Mutating a nanobody against an actinomycete toxin

The target is a toxin from Actinomycetes, or possibly one domain of it. The site in question combines hydrophobic side chains on strands with polar and charged residues in nearby loops.

Target sequence: MEVKDSALKHGVRPEDIRHALVNVIIVHFFDDYRMVVGPARDGSLLEVAVNRSSEVIHAMPVRPKFLRRK

Starting nanobody: EVQLVESGGGVVQPGGSLRLSCVASRIAVSTSVMAWYRQTPGNQRDWLATIIPNDRTAYADSVKGRFTVSRDNAKNTVYLQMNSLRPEDTALYYCRDQSRDYWGQGTLVTVSS

In silico complex, binder last:
């Protein structure tokens, strides 16, 4: 799995991105990417955007809108 | 202020089971991100399990298949069902409201033959 430089700009470590993607809680699907919610190694929830090429393009602490059902 | 009270800890034989409870006040567990952690002396708290409002859950690898987090919204309580307990599960167990970063005081679980 490739992590793009854009995904690292909020200070989330690649190891925590990987942990969140292995322990998926919820997935939100959009046209060009999916937003995955899962825990970092310390249990804090992350939002991780993955594009259609399976590259990680965004990661940060989860925003509340991604914890709600749509 | 949020108050979380854990209970259900005790001494149990290896292979045994315990159910921990976390009773919350001043928040609704139904709309909160709730989690369980444990801690041994001299170490940081280890994340174990999370439950979010849609009843979706995640588990640490060390407890998958043995521990189950659940909640009872009518009692405003979160549970941790612990099965197939091992001596390495001995720890102080904490409930956390992850949404607001509040912690309970912990309940002690000792797994000993």
């Amino acid at each position: 799995m490739e992590v793009k430089d854009s995904a690292l700009k909020h200070g989330v470590r690649p190891e925590d991105i990987r942990h969140a993607l292995v322990n998926v809680i919820i997935v939100h699907f959009f046209d060009d990417y999916r937003m995955v919610v899962g825990p970092a190694r310390d249990g804090s929830l992350l939002e991780v955007a993955v594009n259609r090429s399976s590259e990680v393009i965004h990661a940060m602490p989860v925003r509340p809108k991604f914890l709600r059902r749509k | 202020e949020v108050q979380l009270v854990e209970s259900g800890g005790g001494v149990v034989q290896p292979g045994g089971s315990l159910r921990l409870s976390c009773v919350a006040s001043r928040i609704a567990v139904s709309t909160s991100v709730m989690a369980w952690y444990r801690q041994t002396p001299g170490n940081q708290r280890d994340w174990l399990a999370t439950i979010i409002p849609n009843d979706r859950t995640a588990y640490a690898d060390s407890v998958k298949g043995r521990f189950t987090v659940s909640r009872d919204n009518a009692k405003n309580t979160v549970y941790l069902q612990m099965n197939s307990l091992r001596p390495e599960d001995t720890a102080l167990y904490y409930c956390r409201d992850q949404s607001r970063d509040y912690w309970g005081q912990g309940t002690l679980v000792t797994v000993s033959s």

Nothing here has been measured, and every structure and outcome is a computed prediction. Residues are numbered sequentially along each chain, not by an antibody scheme.

In the starting model, the nanobody's CDR2 lies over target I25 and I26, and its V33, in CDR1, rests on target L45. Framework residues Y37 and W47 meet the target around D42. Each mutant is built from and compared with the parent sequence, meaning the best design so far.

The first mutant changes N to L at position 54, in CDR2, and Q to L at position 98, in CDR3. N54 grazes target I26 and R69, while Q98 hydrogen bonds to the backbone of target G43. The mutant ranks better and becomes the parent sequence. L54 packs against target R68 and R69, whereas L98 only brushes G43. The added packing may outweigh the lost bond, but neither mutation can be credited alone.

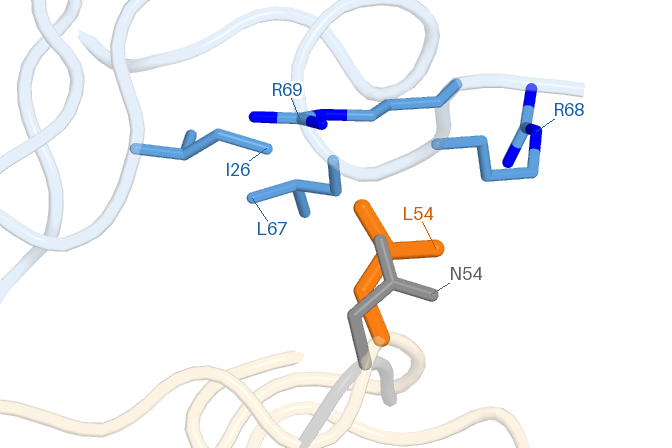
N to L at position 54, with the old side chain gray, the new one orange, and target I26, L67, R68 and R69 blue. Each close-up shows one of several predicted models, with close polar atoms joined by dashes; the description keeps to bonds found in a majority of the models.

Next comes A to Y at position 58, where the CDR2 alanine sits against target N23 and I25. This is a far poorer predicted binder and is dropped. The nanobody can no longer be placed reliably on the target, perhaps because a space that fits a methyl group cannot take an aromatic ring.

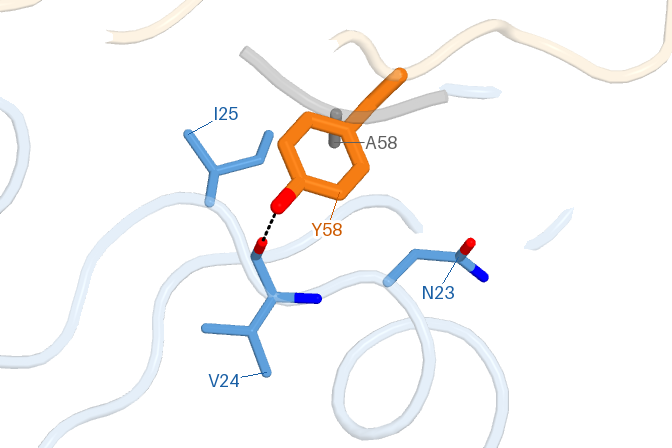
A to Y at position 58, beside target N23, V24 and I25.

Another mutant pairs L to K at position 54 with R to L at position 56. L54 rests on target R68 and R69. R56 packs against target I25 and hydrogen bonds to its backbone, close to the like charge of R69. The pair ranks worse and is not kept. L56 lies against target I26 and R69, but K54 finds no lasting contact. The target's arginines may repel the lysine, though either mutation could be responsible.

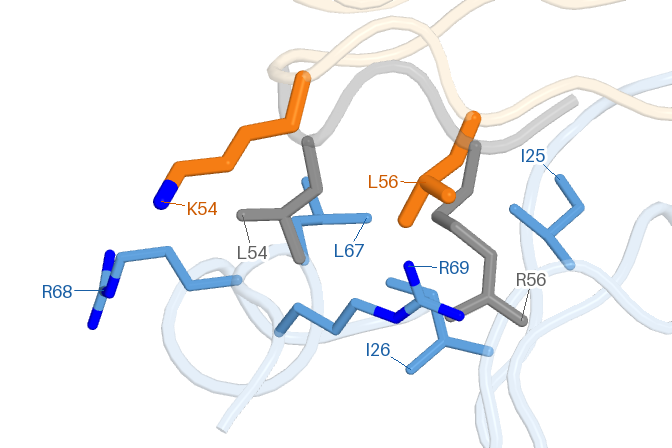
L to K at position 54 and R to L at position 56, with target I25, I26, R68 and R69.

In CDR3, L to Y at position 98 replaces a side chain that just reaches target G43. The mutation is predicted to be deleterious, so leucine stays. Yet tyrosine packs against target S44 and L45 and hydrogen bonds to the L45 backbone. These added contacts do not explain the result.

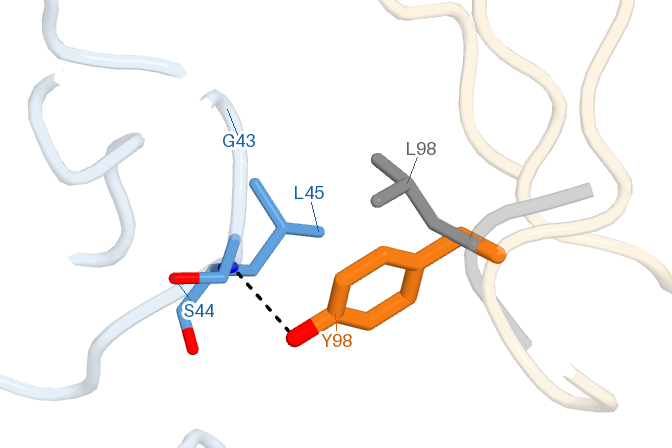
L to Y at position 98, near target G43, S44 and L45.

In CDR2, I to K at position 52 is tried with Y to H at position 59. I52 leans on target I25, and Y59 skims target N23. This mutant is expected to be a much weaker binder and is discarded. No dependable arrangement of the complex emerges. Burying a charge on a hydrophobic surface is a plausible cause, although the histidine's effect cannot be separated out.

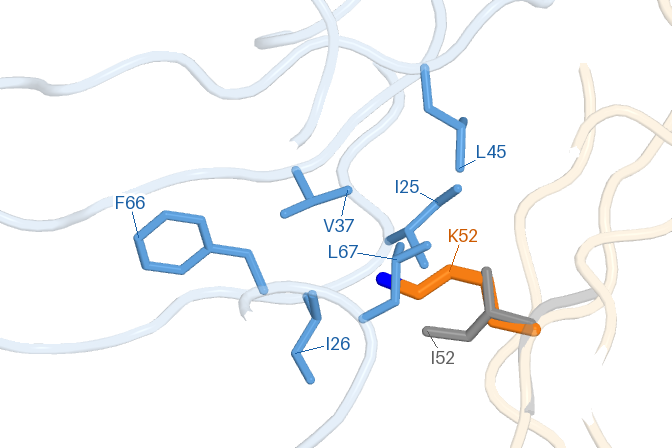
I to K at position 52, laid onto the parent's pose, with target I25, I26, L45 and L67.

R to D at position 56 reverses the charge of the residue that lies on target I25, bonds to its backbone and sits near target R69. The mutant ranks far worse, and arginine is retained. Although its charge should suit R69, aspartate makes only glancing contact with target I25 and I26. It is probably too short and polar to cover these isoleucines as arginine's long hydrocarbon stem can.

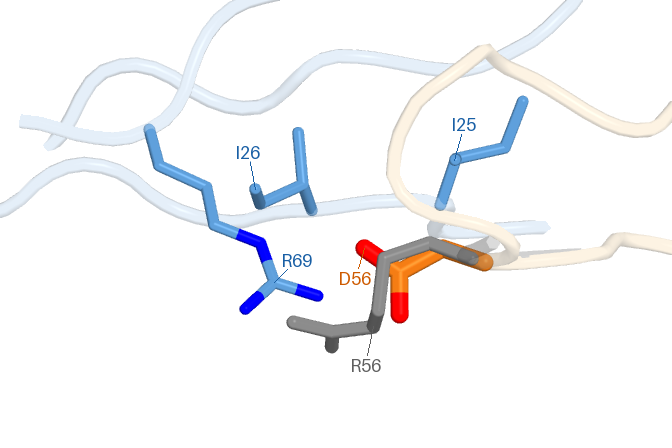
R to D at position 56, with target I25, I26 and R69.

With L to M at position 54, the leucine lying against target R68 and R69 gives way to an unbranched chain. The mutation is predicted to be neutral, and the parent sequence stands. Methionine keeps both contacts and adds target I26, so extra hydrophobic reach alone seems to bring little.

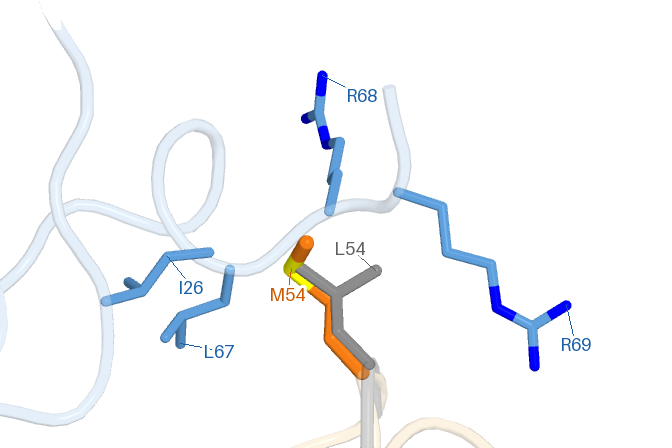
L to M at position 54, among target I26, L67, R68 and R69.

L to Q at position 54 replaces the same leucine, on target R68 and R69, with a polar amide. The result is a far better predicted binder and the new parent sequence. Glutamine packs against target I26, L67, R68 and R69 and hydrogen bonds to the backbones of F66 and R68. Elsewhere in the nanobody, I52 gains target L67, R71 comes near the like charge of target R69, and R56 loses its bond to target I25. Glutamine likely combines methionine's reach with an amide that the shorter asparagine could not deliver to this backbone.

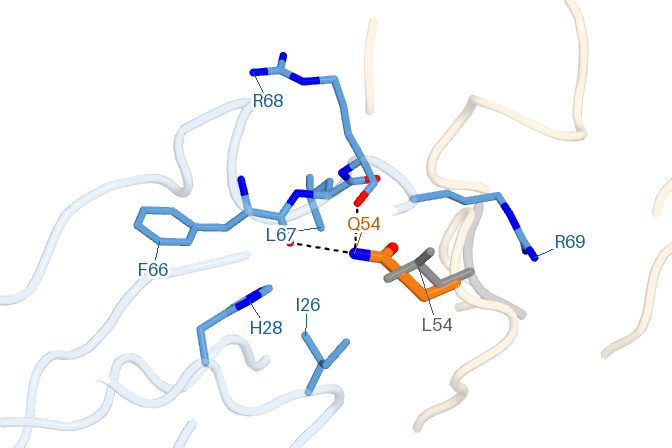
L to Q at position 54, with target I26, F66, L67, R68 and R69.

Q to D at position 54 then puts an acid in place of the glutamine that touches target I26 and the stretch from F66 to R69. It ranks far worse, so glutamine remains. Aspartate merely grazes target R69, and binder I52 loses target L67. Reaching the backbone appears to matter more than complementing the arginines' charge.

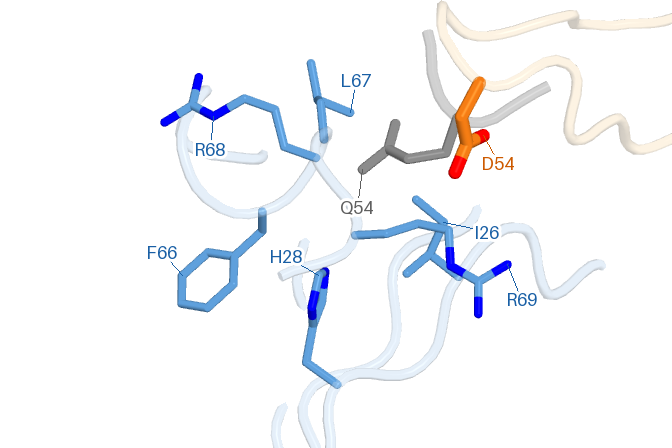
Q to D at position 54, with target I26, F66, L67, R68 and R69.

R to H at position 96 alters a CDR3 residue in light contact with target D42. The mutation is predicted to be strongly deleterious and is rejected. Histidine has no stable contact, binder I52 loses target L67, and binder Q54 loses target I26 and its bond to F66. Losses as far away as CDR2 suggest that R96 helps orient the whole nanobody.

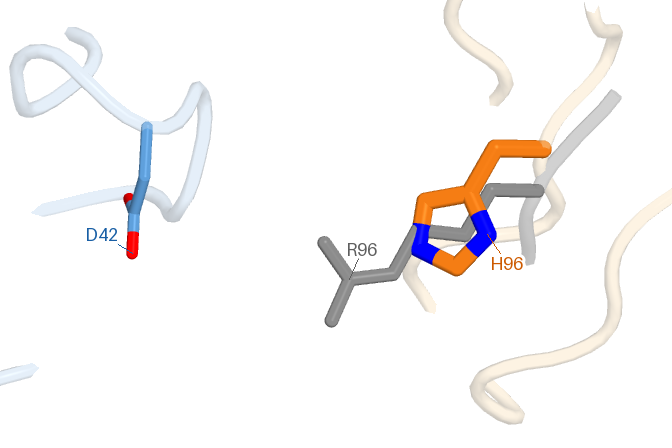
R to H at position 96, near target D42.

D to S at position 55 removes a CDR2 charge that has no consistent contact with the target. A much weaker binder is expected, and aspartate is kept. Serine finds no partner either, while binder V33 and I52 lose target L67 and binder Q54 loses target I26. Binder R56 regains its bond to target I25 but again approaches R69. Aspartate may support the loop's shape or offset the surrounding positive charge.

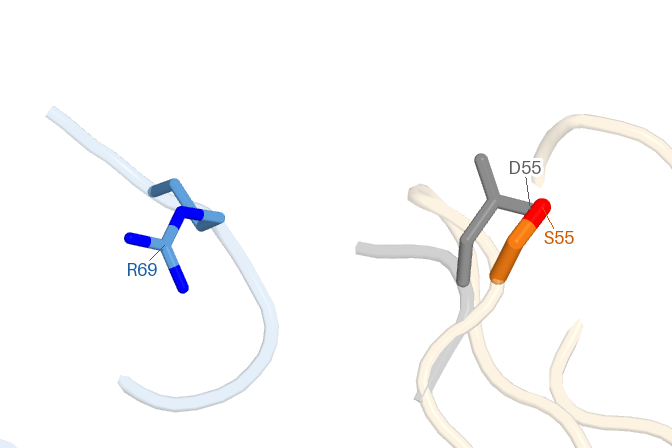
D to S at position 55, near target R69.

L to M at position 98 exchanges a leucine that brushes target G43 and S44. The mutant ranks about the same and is not carried forward. Methionine settles against S44, apparently too modest a gain to matter.

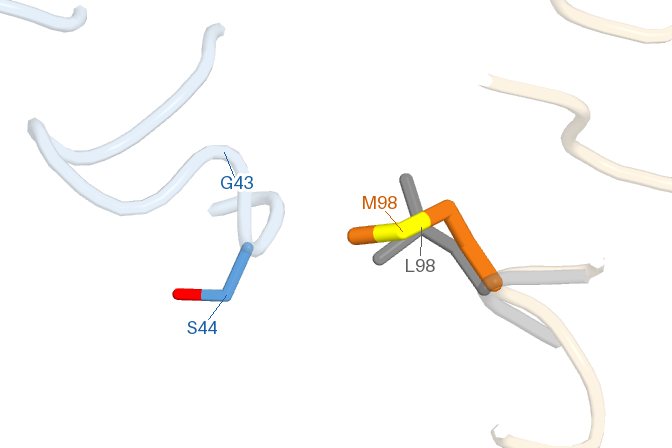
L to M at position 98, beside target G43 and S44.

The next mutant combines V to L at position 33 with R to Y at position 56. V33 contacts target L45 and L67, and R56 covers target I25 and I26. It is a far poorer predicted binder, leaving the parent sequence unchanged. Its placement on the target is uncertain. Either the larger leucine or the rigid ring could crowd the hydrophobic surface.

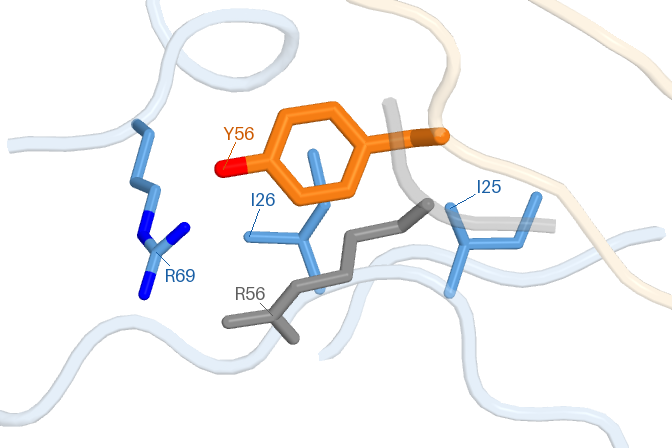
R to Y at position 56, with target I25, I26 and R69.

P to W at position 53 replaces a CDR2 proline that lightly touches target L67 and R69. This ranks far worse and is set aside. Tryptophan packs against L67 and binder Q54 bonds to that residue's backbone, but binder V33 and I52 lose L67, and Q54 loses target I26. The bulky ring may gain its contact at its neighbors' expense.

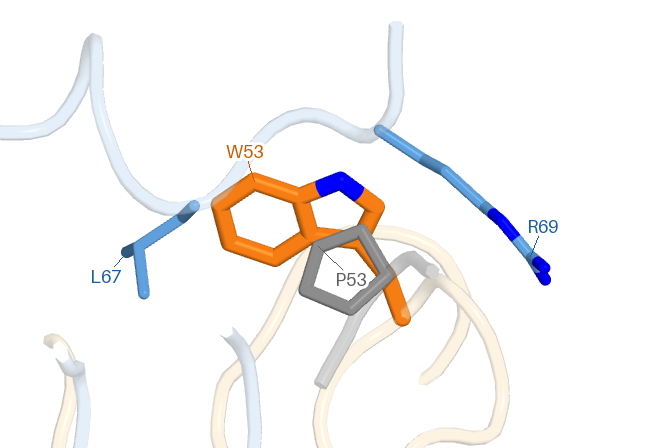
P to W at position 53, beside target L67 and R69.

R to S at position 96 shortens the side chain that skims target D42. The mutant is expected to bind much more weakly, so arginine stays. Serine holds no contact. Binder W47, Q54 and R56 pick up interactions, but binder T50, I52 and Q54 lose their packing on target I25, L67 and I26, respectively. As with histidine, removing arginine seems to shift the interface.

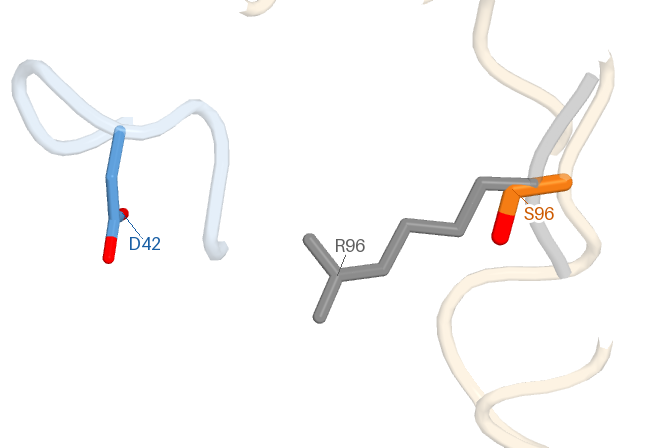
R to S at position 96, near target D42.

In CDR1, V to P at position 33 changes the residue resting on target L45 and L67. The mutation is predicted to be beneficial and enters the parent sequence. Proline keeps both contacts, and binder L98 now packs against L45. The ring restricts the backbone and may hold CDR1 in a shape that fits this surface.

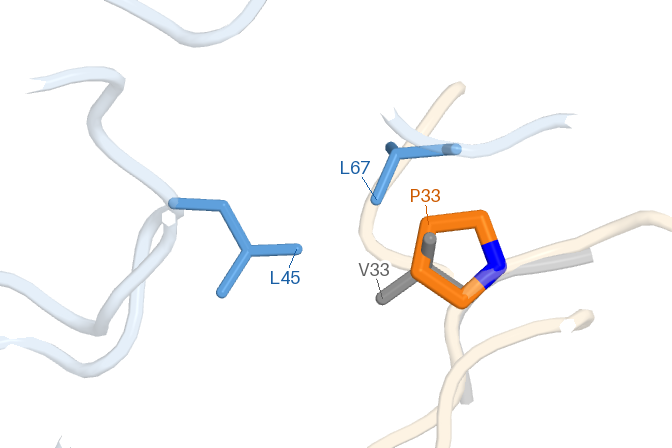
V to P at position 33, with target L45 and L67.

R to P at position 96 removes an arginine that now hydrogen bonds to the backbone of target D42. The mutant ranks far worse and is not adopted. Proline makes no lasting contact. Binder P53 loses its backbone bond to target R69, while binder Q54 loses target I26 and trades its bond to F66 for one to R69. Once again, CDR2's fit appears to depend on R96.

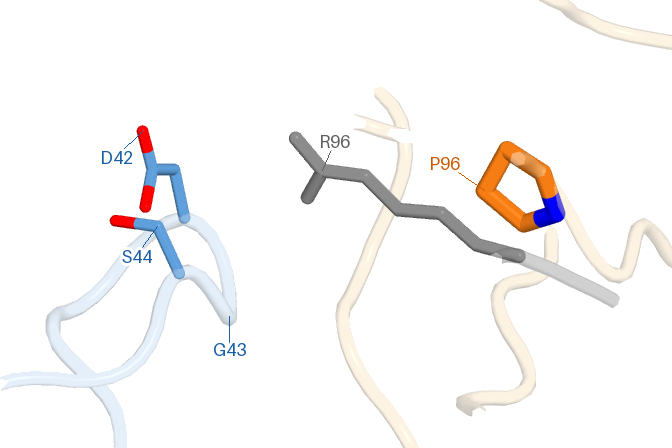
R to P at position 96, near target D42, G43 and S44.

The best design overall carries V to P at position 33, N to Q at position 54 and Q to L at position 98. It is a far better predicted binder than the start, with a confidently modelled interface.

Final nanobody: EVQLVESGGGVVQPGGSLRLSCVASRIAVSTSPMAWYRQTPGNQRDWLATIIPQDRTAYADSVKGRFTVSRDNAKNTVYLQMNSLRPEDTALYYCRDLSRDYWGQGTLVTVSS

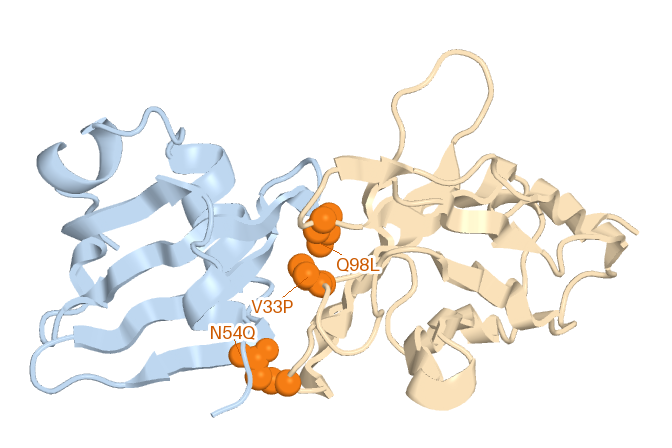
The final complex, with the target pale blue, the nanobody pale orange and side chains that differ from the start as orange spheres.

For this target, the predictions favor compact hydrophobic cover of its I25, I26, L45 and L67, supplied by binder P33, I52, P53 and A58 alongside T50 and the long side chain of R56. At binder position 54 they favor glutamine, which is long enough to hydrogen bond to the backbone of target F66 and R68. They also favor keeping binder R96 beside target D42, and binder D55, which forms a salt bridge with target R69 in the final model. Position 98 accepts leucine or methionine, while the framework aromatics Y37 and W47 make contacts but remain untested.

The predictions disfavor aromatic rings at binder positions 53, 58 and 98, and aspartate at 54 or 56 despite the target's nearby arginines. Lysine at 52 or 54 is also suspect, though that evidence comes only from double mutants.